Mutating a helical minibinder against NAD(P)H-dependent oxidoreductase subunit E

The target is subunit E of a bacterial NAD(P)H-dependent oxidoreductase, possibly just one domain of it.

Target sequence: MGRLASMGLELEEISAEELVELEHMIELAEERGRPVSHYLAAVPLATELRVRSGESSLAVKVCAGTCQRYGALDLLESLVDRWSKDKRFTIVPVTCLDRCDQAPACEVHGDHGQLVIAPATKSSIDEALSSL

Starting binder, a 66-residue helical miniprotein: SSAEEDEAILEAFADRAGEAIEEIDPEKLREVFDDVVEGQSIRATFLLTRAYQLTEELIERRKAAS

Folding the sequences together gives this model.
């Protein structure tokens, strides 16, 4: 087992129902004398683990399946760029949205419903996120 | 296999992300992310994106606290 996988297990041990507070991760890193950046990078290896740090109410589901492979990386880049400027949403990879003919596609899920963006472009994503 | 490859790419990101955290420098973190993610599979890109978002949130917390 590699070092990051071991750190993921440590995070799971301090979690409550697969949820870890970011501040608890910081404390763990200090206690173990290890960089916090490595504990943060261990989270994706523990796929059930969630981190509470100021969680947004919006989820942008992005299809990472083969039928969406055209433009999926460009879409993700656009979402990361928007997110770096306006942290109102979480990017959620999914296997398939059943919109292969309208690739690339994503869905924005909020408290009051969802909005389908297909085909997804930088401008249509910006417009949808602004309307919510 | 894929687990070892996942760890290697995430560790490469995390090794370089440490300086961005210490410097409270979100632009540096974005440069590290862009560099590490280039040419990676969709799976690796999503793993790195999750690590990037969490790391950026930490930087933003420290920036707000300073």
């Amino acid at each position: 087992m590699g070092r990051l996988a071991s750190m993921g297990l440590e995070l799971e041990e301090i979690s409550a129902e697969e949820l870890v507070e970011l501040e608890h991760m910081i404390e763990l890193a200090e206690e173990r004398g290890r960089p916090v950046s490595h504990y943060l990078a261990a989270v994706p290896l523990a796929t059930e683990l969630r981190v509470r740090s100021g969680e947004s109410s919006l989820a942008v589901k992005v299809c990472a399946g083969t039928c969406q492979r055209y433009g999926a990386l460009d879409l993700l880049e656009s979402l990361v760029d928007r997110w770096s400027k306006d942290k109102r949403f979480t990017i959620v990879p999914v296997t398939c949205l059943d919109r292969c003919d309208q690739a690339p596609a994503c869905e924005v899920h909020g408290d009051h419903g969802q909005l389908v963006i297909a085909p997804a472009t930088k401008s249509s994503i910006d417009e949808a996120l602004s309307s919510l | 296999s894929s687990a070892e490859e996942d760890e290697a790419i995430l560790e490469a990101f995390a090794d370089r992300a440490g300086e961005a955290i210490e410097e409270i420098d979100p632009e540096k973190l974005r440069e590290v992310f862009d560099d590490v993610v280039e040419g990676q599979s969709i799976r690796a890109t999503f793993l790195l994106t999750r690590a990037y978002q969490l790391t950026e949130e930490l930087i933003e917390r420290r920036k707000a606290a300073s």

The site spans target helices bearing Leu40, Pro44, Leu45, Val80 and Trp83, and strands bearing Val51, Ile91 and Pro93. Polar and charged side chains are scattered around this nonpolar surface. Every structure here is computed, and every statement about binding is a prediction, with nothing measured.

Each variant is made from the incumbent, the best design so far, and compared with it. Mutations are always in the binder, and target residues are marked as such.

1. Ala17Gln/Tyr52Met/Leu58Asn. Ala17, in helix 1, grazes target Ser37. In helix 3, Tyr52 packs against target Val80 and Trp83, and Leu58 against target Ile26, Val36 and Leu40. The variant is predicted to bind far worse, with no reliable placement on the target. A polar amide among three aliphatic side chains is a plausible cause, though Leu58Asn is not tested alone. The starting design remains the incumbent.

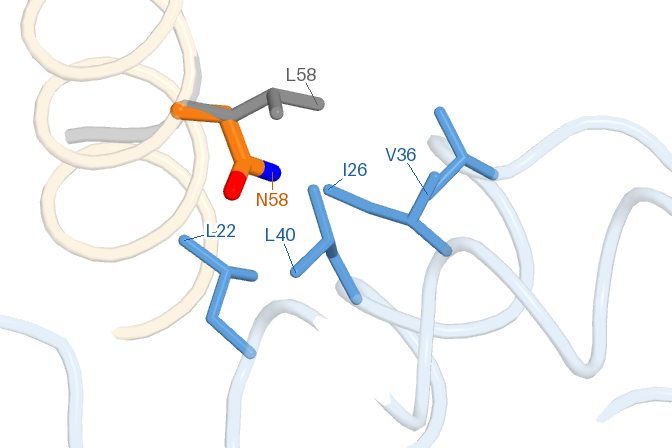
Leu58Asn overlaid on the earlier pose by target Leu22, Ile26, Val36 and Leu40, with the old side chain gray, the new one orange and target residues blue. These views use one predicted model apiece and draw its polar contacts as dashes; some don't hold up in repeat predictions, and the text doesn't count them.

2. Leu10Met/Arg50Glu. Leu10, in helix 1, touches target Leu45. Arg50, in helix 3, rests on target Pro44 and hydrogen-bonds to the backbone of target Leu49. Computed binding goes up. Met10 reaches target Ala41 as well as Leu45, while Glu50 trades the hydrogen bond for packing between target Pro44 and Pro93. Binder Glu7 gains hydrogen bonds to the backbone of target Arg3 and Leu4, although a few helix 3 contacts lapse. Flexible methionine may seat helix 1 better, but either mutation could be responsible. Both are carried forward in the new incumbent.

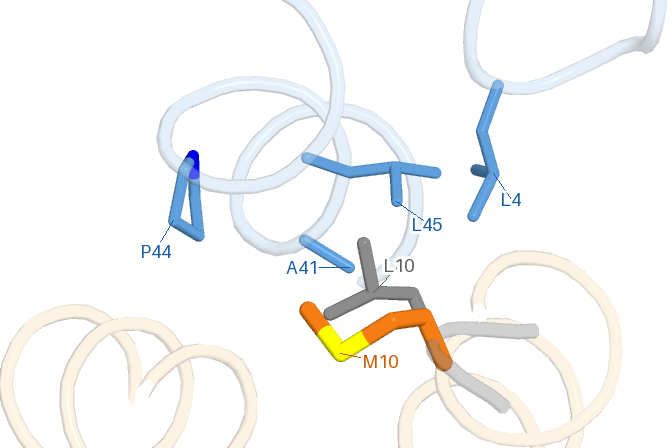
Leu10Met with target Leu4, Ala41, Pro44 and Leu45.

3. Gly18Glu/Gln53Tyr. Gly18, in helix 1, just brushes target Ser37. Gln53, in helix 3, packs on target Trp83 and Ile91, hydrogen-bonding to the former and to the latter's backbone. The pair is predicted to destabilize the complex greatly, and no dependable pose emerges. Both mutations add bulk near the target, so crowding is possible at either. Neither is kept.

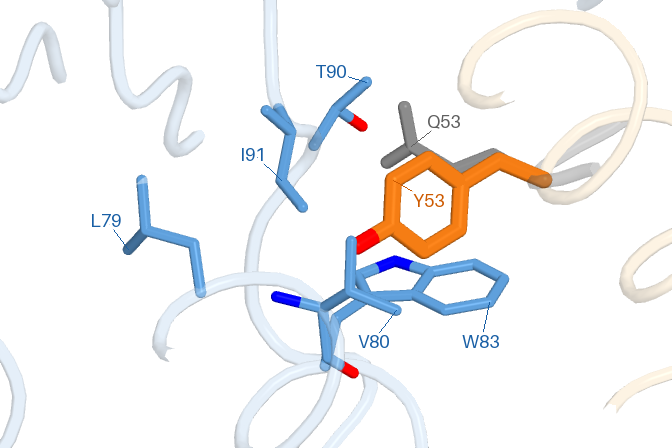
Gln53Tyr overlaid on the earlier pose near target Val80, Trp83 and Ile91.

4. Ala14Val/Ile42Asp/Phe46Leu. Ala14 lies against target Ser37 and His38, with a backbone hydrogen bond to the serine. In helix 3, Ile42 contacts target Gln68 and Leu73, and Phe46 contacts target Val62, Cys63, Ala64, Leu76 and Pro93. Predicted binding is much weaker, and the binder's position is uncertain. Valine may crowd a close approach, aspartate puts charge beside a leucine, and leucine covers less surface than phenylalanine. Any could contribute, and the incumbent stands.

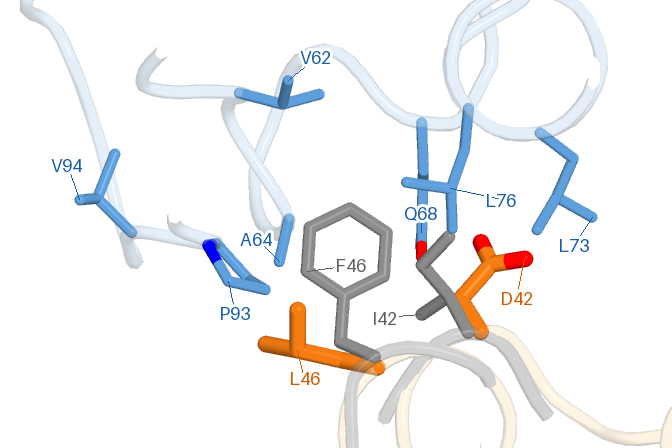
Phe46Leu and Ile42Asp overlaid on the earlier pose among target Val62, Ala64, Gln68, Leu73, Leu76 and Pro93.

5. Thr45Arg/Gln53Tyr. Thr45, in helix 3, touches target Leu73, and Gln53 again starts against target Trp83 and Ile91. This variant is predicted to bind worse. Arg45 adds a salt bridge to target Glu77. Tyr53 keeps the packing and the backbone bond but loses the hydrogen bond to target Trp83, and binder Arg30 loses its salt bridge to target Asp81. These losses may outweigh the gain, and the variant is dropped. Since Tyr53 allows a pose here, Gly18Glu becomes the likelier culprit in variant 3.

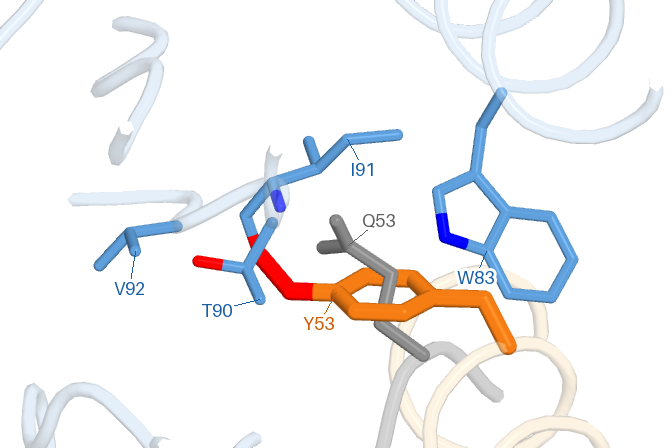
Gln53Tyr with target Trp83, Thr90, Ile91 and Val92.

6. Gly18Lys/Glu50Asp. Gly18 sits lightly by target Ser37, and Glu50 lies between target Pro44 and Pro93. Computed binding falls steeply, leaving no trustworthy pose. Long side chains of either charge at position 18 have now accompanied large losses, which hints at limited room. Aspartate also offers the prolines less carbon to pack against. The incumbent is unchanged.

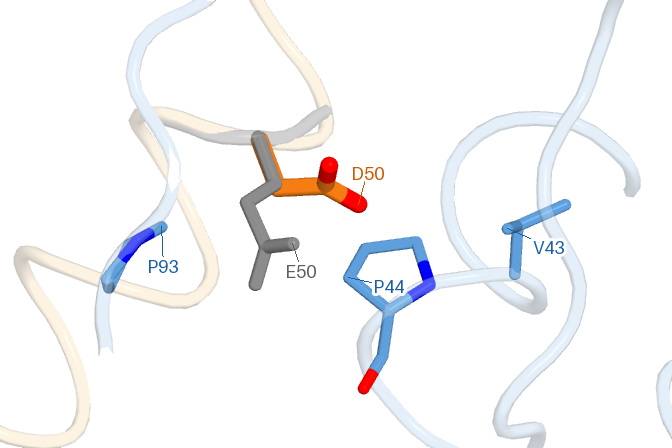
Glu50Asp overlaid on the earlier pose beside target Val43, Pro44 and Pro93.

7. Met10Leu/Glu50Arg/Glu57Leu. Met10 contacts target Ala41 and Leu45, Glu50 contacts the two target prolines, and Glu57, in helix 3, has no consistent partner. The variant is predicted to bind far more weakly and cannot be placed with confidence. It amounts to the starting design plus Glu57Leu, so undoing the earlier gain probably explains part of the drop. Leu57 may add to it, for reasons the contacts do not show. All three mutations are discarded.

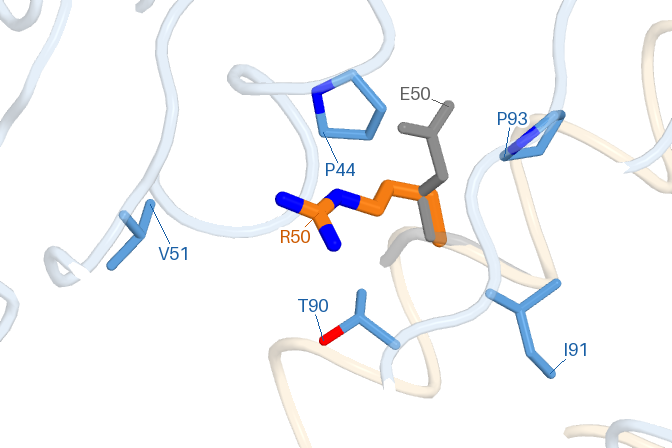
Glu50Arg overlaid on the earlier pose near target Pro44, Val51, Ile91 and Pro93.

8. Ile21Val/Glu50Leu/Leu54Ile. Ile21, in helix 1, touches target Ser37, and Glu50 touches target Pro44 and Pro93. Leu54, in helix 3, nestles among target Leu40, Val43 and Val51. Modelled binding is far worse, without a credible pose. All three new residues are nonpolar, so matching the surface's polarity seems insufficient. Valine shortens the reach at 21, and isoleucine's branch near the backbone may fit poorly at 54. The incumbent holds.

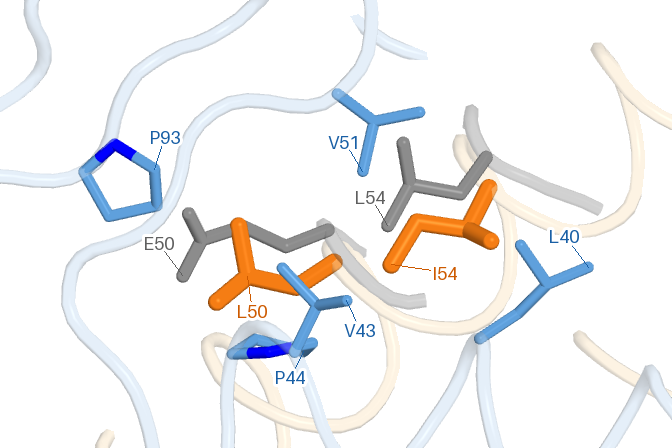
Glu50Leu and Leu54Ile overlaid on the earlier pose by target Leu40, Val43, Pro44, Val51 and Pro93.

9. Asp15Glu/Phe33Trp. Asp15, in helix 1, hydrogen-bonds to target His38, while Phe33, in helix 2, only skims target Val80. Computed binding is essentially unchanged. Glu15 gives up the hydrogen bond and scarcely reaches the histidine, whereas the larger Trp33 packs on target Glu77 and Val80. The loss and gain may cancel, or both may be minor. The incumbent is retained.

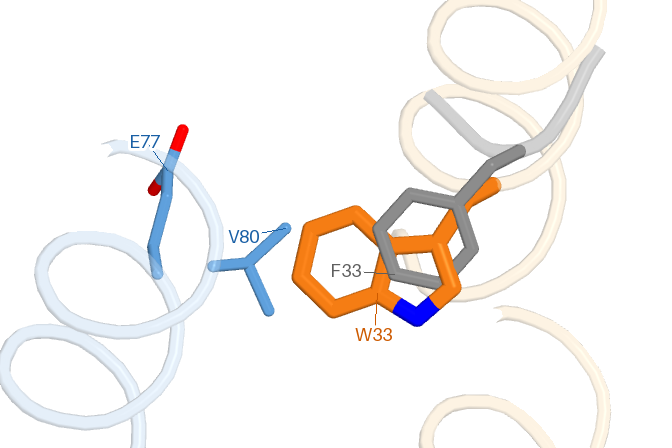
Phe33Trp with target Glu77 and Val80.

10. Glu56Leu/Glu60Tyr/Arg61Leu. All three lie toward the end of helix 3. Glu56 packs on target Trp83 and forms a salt bridge with target Lys87, Glu60 has no lasting contact, and Arg61 touches target Leu22 and pairs with target Glu23. The variant is predicted to bind more tightly, and the binder shifts on the target. Leu56 now packs on target Glu77 and Val80, and Leu61 on target Leu22 and Trp83. Tyr60 lies along target Glu77, Val80, Asp81 and Ser84, hydrogen-bonding to the glutamate. In helix 2, Arg30 switches its salt bridge from target Asp81 to Asp74 and joins Phe33 against target Leu73. Covering nonpolar surface probably repays the lost salt bridges, since exposed ion pairs compete with water. The three mutations, whose effects are not separated, pass together into the new incumbent.

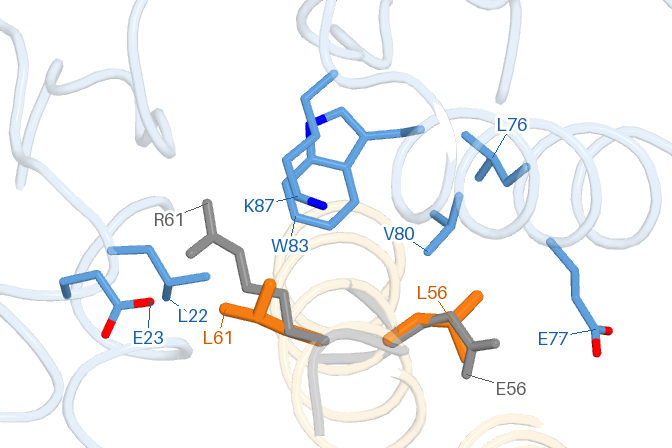
Arg61Leu and Glu56Leu, with the old binder overlaid on the new pose, near target Leu22, Glu23, Glu77, Val80, Trp83 and Lys87.

11. Arg30Gln/Tyr60Phe. Arg30 packs on target Leu73 and pairs with target Asp74, while Tyr60 hydrogen-bonds to target Glu77. Predicted binding drops sharply, and no pose is convincing. Glutamine lacks the charge and phenylalanine the hydroxyl, suggesting that at least one of these links to acidic residues matters. The incumbent keeps both.

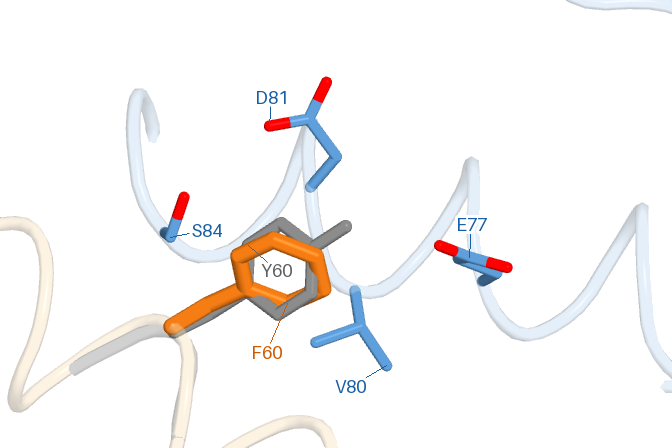
Tyr60Phe overlaid on the earlier pose along target Glu77, Val80, Asp81 and Ser84.

12. Ala14Ile/Arg62Val. Ala14 sits close against target Ser37 and His38, and Arg62, in helix 3, makes no persistent contact. These mutations are predicted to destabilize the complex severely, leaving its arrangement unresolved. As with valine in variant 4, a branched side chain at 14 may be too large, though valine at 62 could also weaken its helix. Neither is adopted.

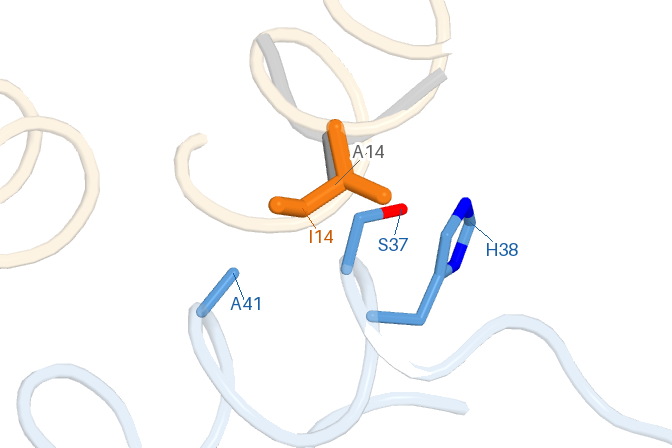
Ala14Ile overlaid on the earlier pose against target Ser37, His38 and Ala41.

13. Glu11Lys/Asp15Arg/Leu56Ile. In helix 1, Glu11 touches target Leu4 and Asp15 hydrogen-bonds to target His38. Leu56 packs on target Glu77 and Val80. The variant is predicted to bind much worse and finds no reliable pose. Two charge reversals may be unwelcome near target Arg3 and His38, and isoleucine may not reproduce leucine's fit. The incumbent stays.

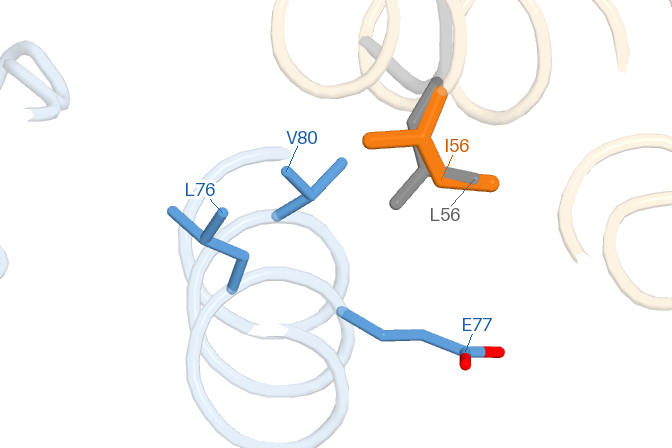
Leu56Ile overlaid on the earlier pose near target Leu76, Glu77 and Val80.

14. Ile42Lys/Gln53Trp/Glu57Asn. In the shifted pose, Ile42 touches target Thr66, Gln53 packs on target Leu76, Ile91 and Pro93, and Glu57 packs on target Val80 and Trp83. Computed binding goes down by a wide margin. Trp53 and Asn57 keep the same partners, but Lys42 has no stable contact and binder Phe46 loses target Pro93. Bulky tryptophan may displace Phe46, although the contacts only partly explain so large a loss. The variant is set aside.

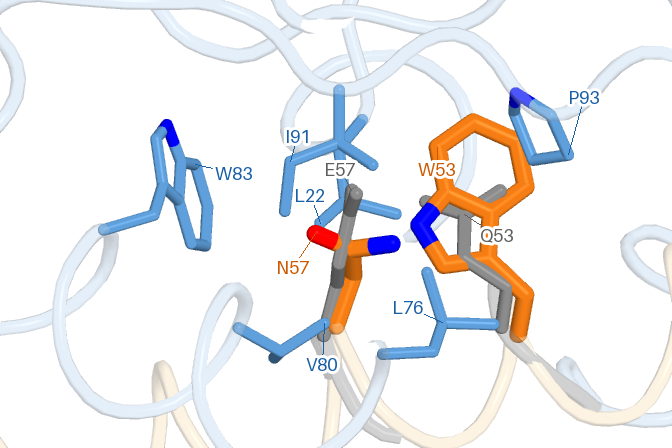
Gln53Trp and Glu57Asn with target Leu76, Val80, Trp83, Ile91 and Pro93.

15. Glu11Lys/Arg30Asp. Glu11 rests on target Leu4, and Arg30 contacts target Leu73 and Asp74. The pair is predicted to bind far more weakly, with no clear placement. Aspartate would face target Asp74 with like charge, and a need for positive charge here would also fit variant 11. Glu11Lys, however, also appeared in the large loss of variant 13. The incumbent is kept.

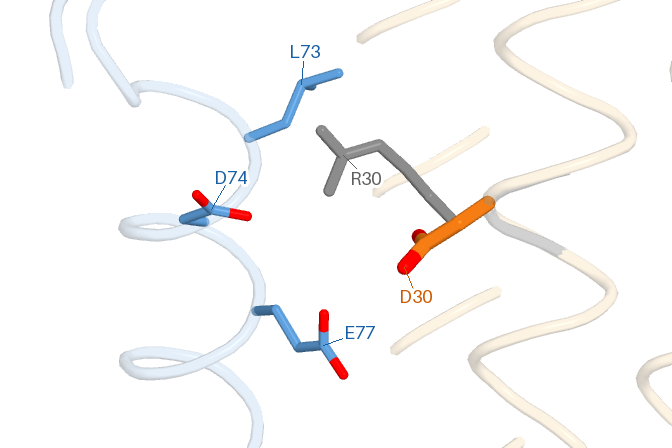
Arg30Asp overlaid on the earlier pose by target Leu73, Asp74 and Glu77.

16. Phe33Val/Thr55Gln. Phe33 packs on target Leu73, and Thr55, in helix 3, makes glancing contact with target Leu40. Modelled binding falls far below the incumbent's, and the pose is undetermined. Tryptophan appeared tolerated at 33 before the shift, so valine may be too small to reach the target or support the binder's fold. Glutamine could also crowd position 55. Both are left out.

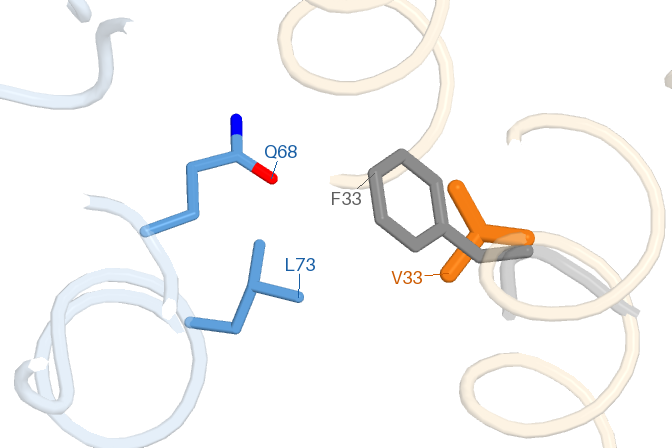
Phe33Val overlaid on the earlier pose near target Gln68 and Leu73.

17. Leu47Ile/Ala51Pro/Glu57Leu. Along helix 3, Leu47 contacts target Pro44 and Leu45, Ala51 contacts target Ala41, and Glu57 contacts target Val80 and Trp83. The variant is predicted to bind far worse, and no pose can be trusted. Proline lacks a backbone amide hydrogen and probably distorts this central helix, though Glu57Leu also accompanied the loss in variant 7. The incumbent remains.

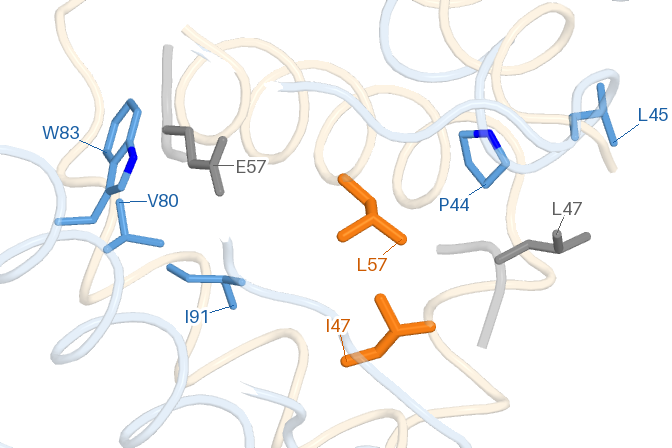
Leu47Ile and Glu57Leu overlaid on the earlier pose by target Pro44, Leu45, Val80, Trp83 and Ile91.

The best design overall is variant 10, carrying Leu10Met/Arg50Glu/Glu56Leu/Glu60Tyr/Arg61Leu. It is predicted to bind far better than the starting design, and its interface is modelled with confidence.

Final binder: SSAEEDEAIMEAFADRAGEAIEEIDPEKLREVFDDVVEGQSIRATFLLTEAYQLTLELIYLRKAAS

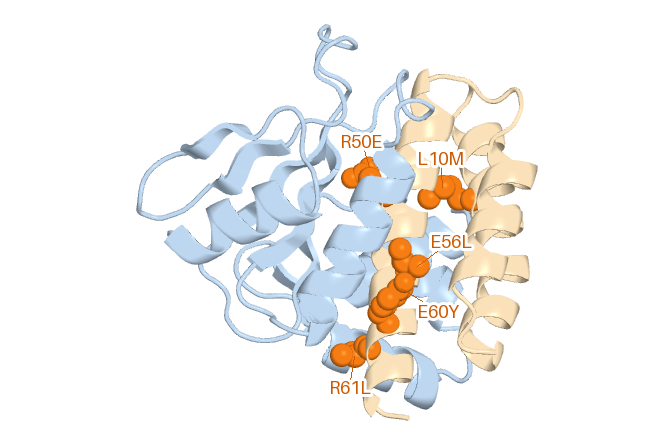
The whole final complex, with the target pale blue, the binder pale orange and the side chains that differ from the start as orange spheres.

The predictions favor an unbroken helix 3 that lays nonpolar side chains across this target: Phe46 on target Pro93, Val94 and Thr95, Leu47 on target Pro44 and Leu45, and Leu54 and Leu58 around target Leu40. Toward its end, they favor Leu56, Tyr60 and Leu61 over the original charged residues, covering target Val80, Trp83 and Leu22, with the tyrosine bonded to target Glu77. Medium-length polar side chains at 50, 53 and 57 also pack against this surface.

On the flanks, the favored design places Met10 over target Ala41 and Leu45, small residues at 14 and 18 near target Ser37, and acidic residues at 7, 11 and 15. Helix 2 supplies an aromatic ring at 33 against target Leu73 and a positive charge at 30 opposite target Asp74.

The predictions argue against bulk at 14, 18 or 53, charge reversal at 11, 15 or 30, a polar residue at 58, proline within helix 3, and swapping interface leucines for isoleucine. Every variant combines mutations, so each single-position preference remains an inference.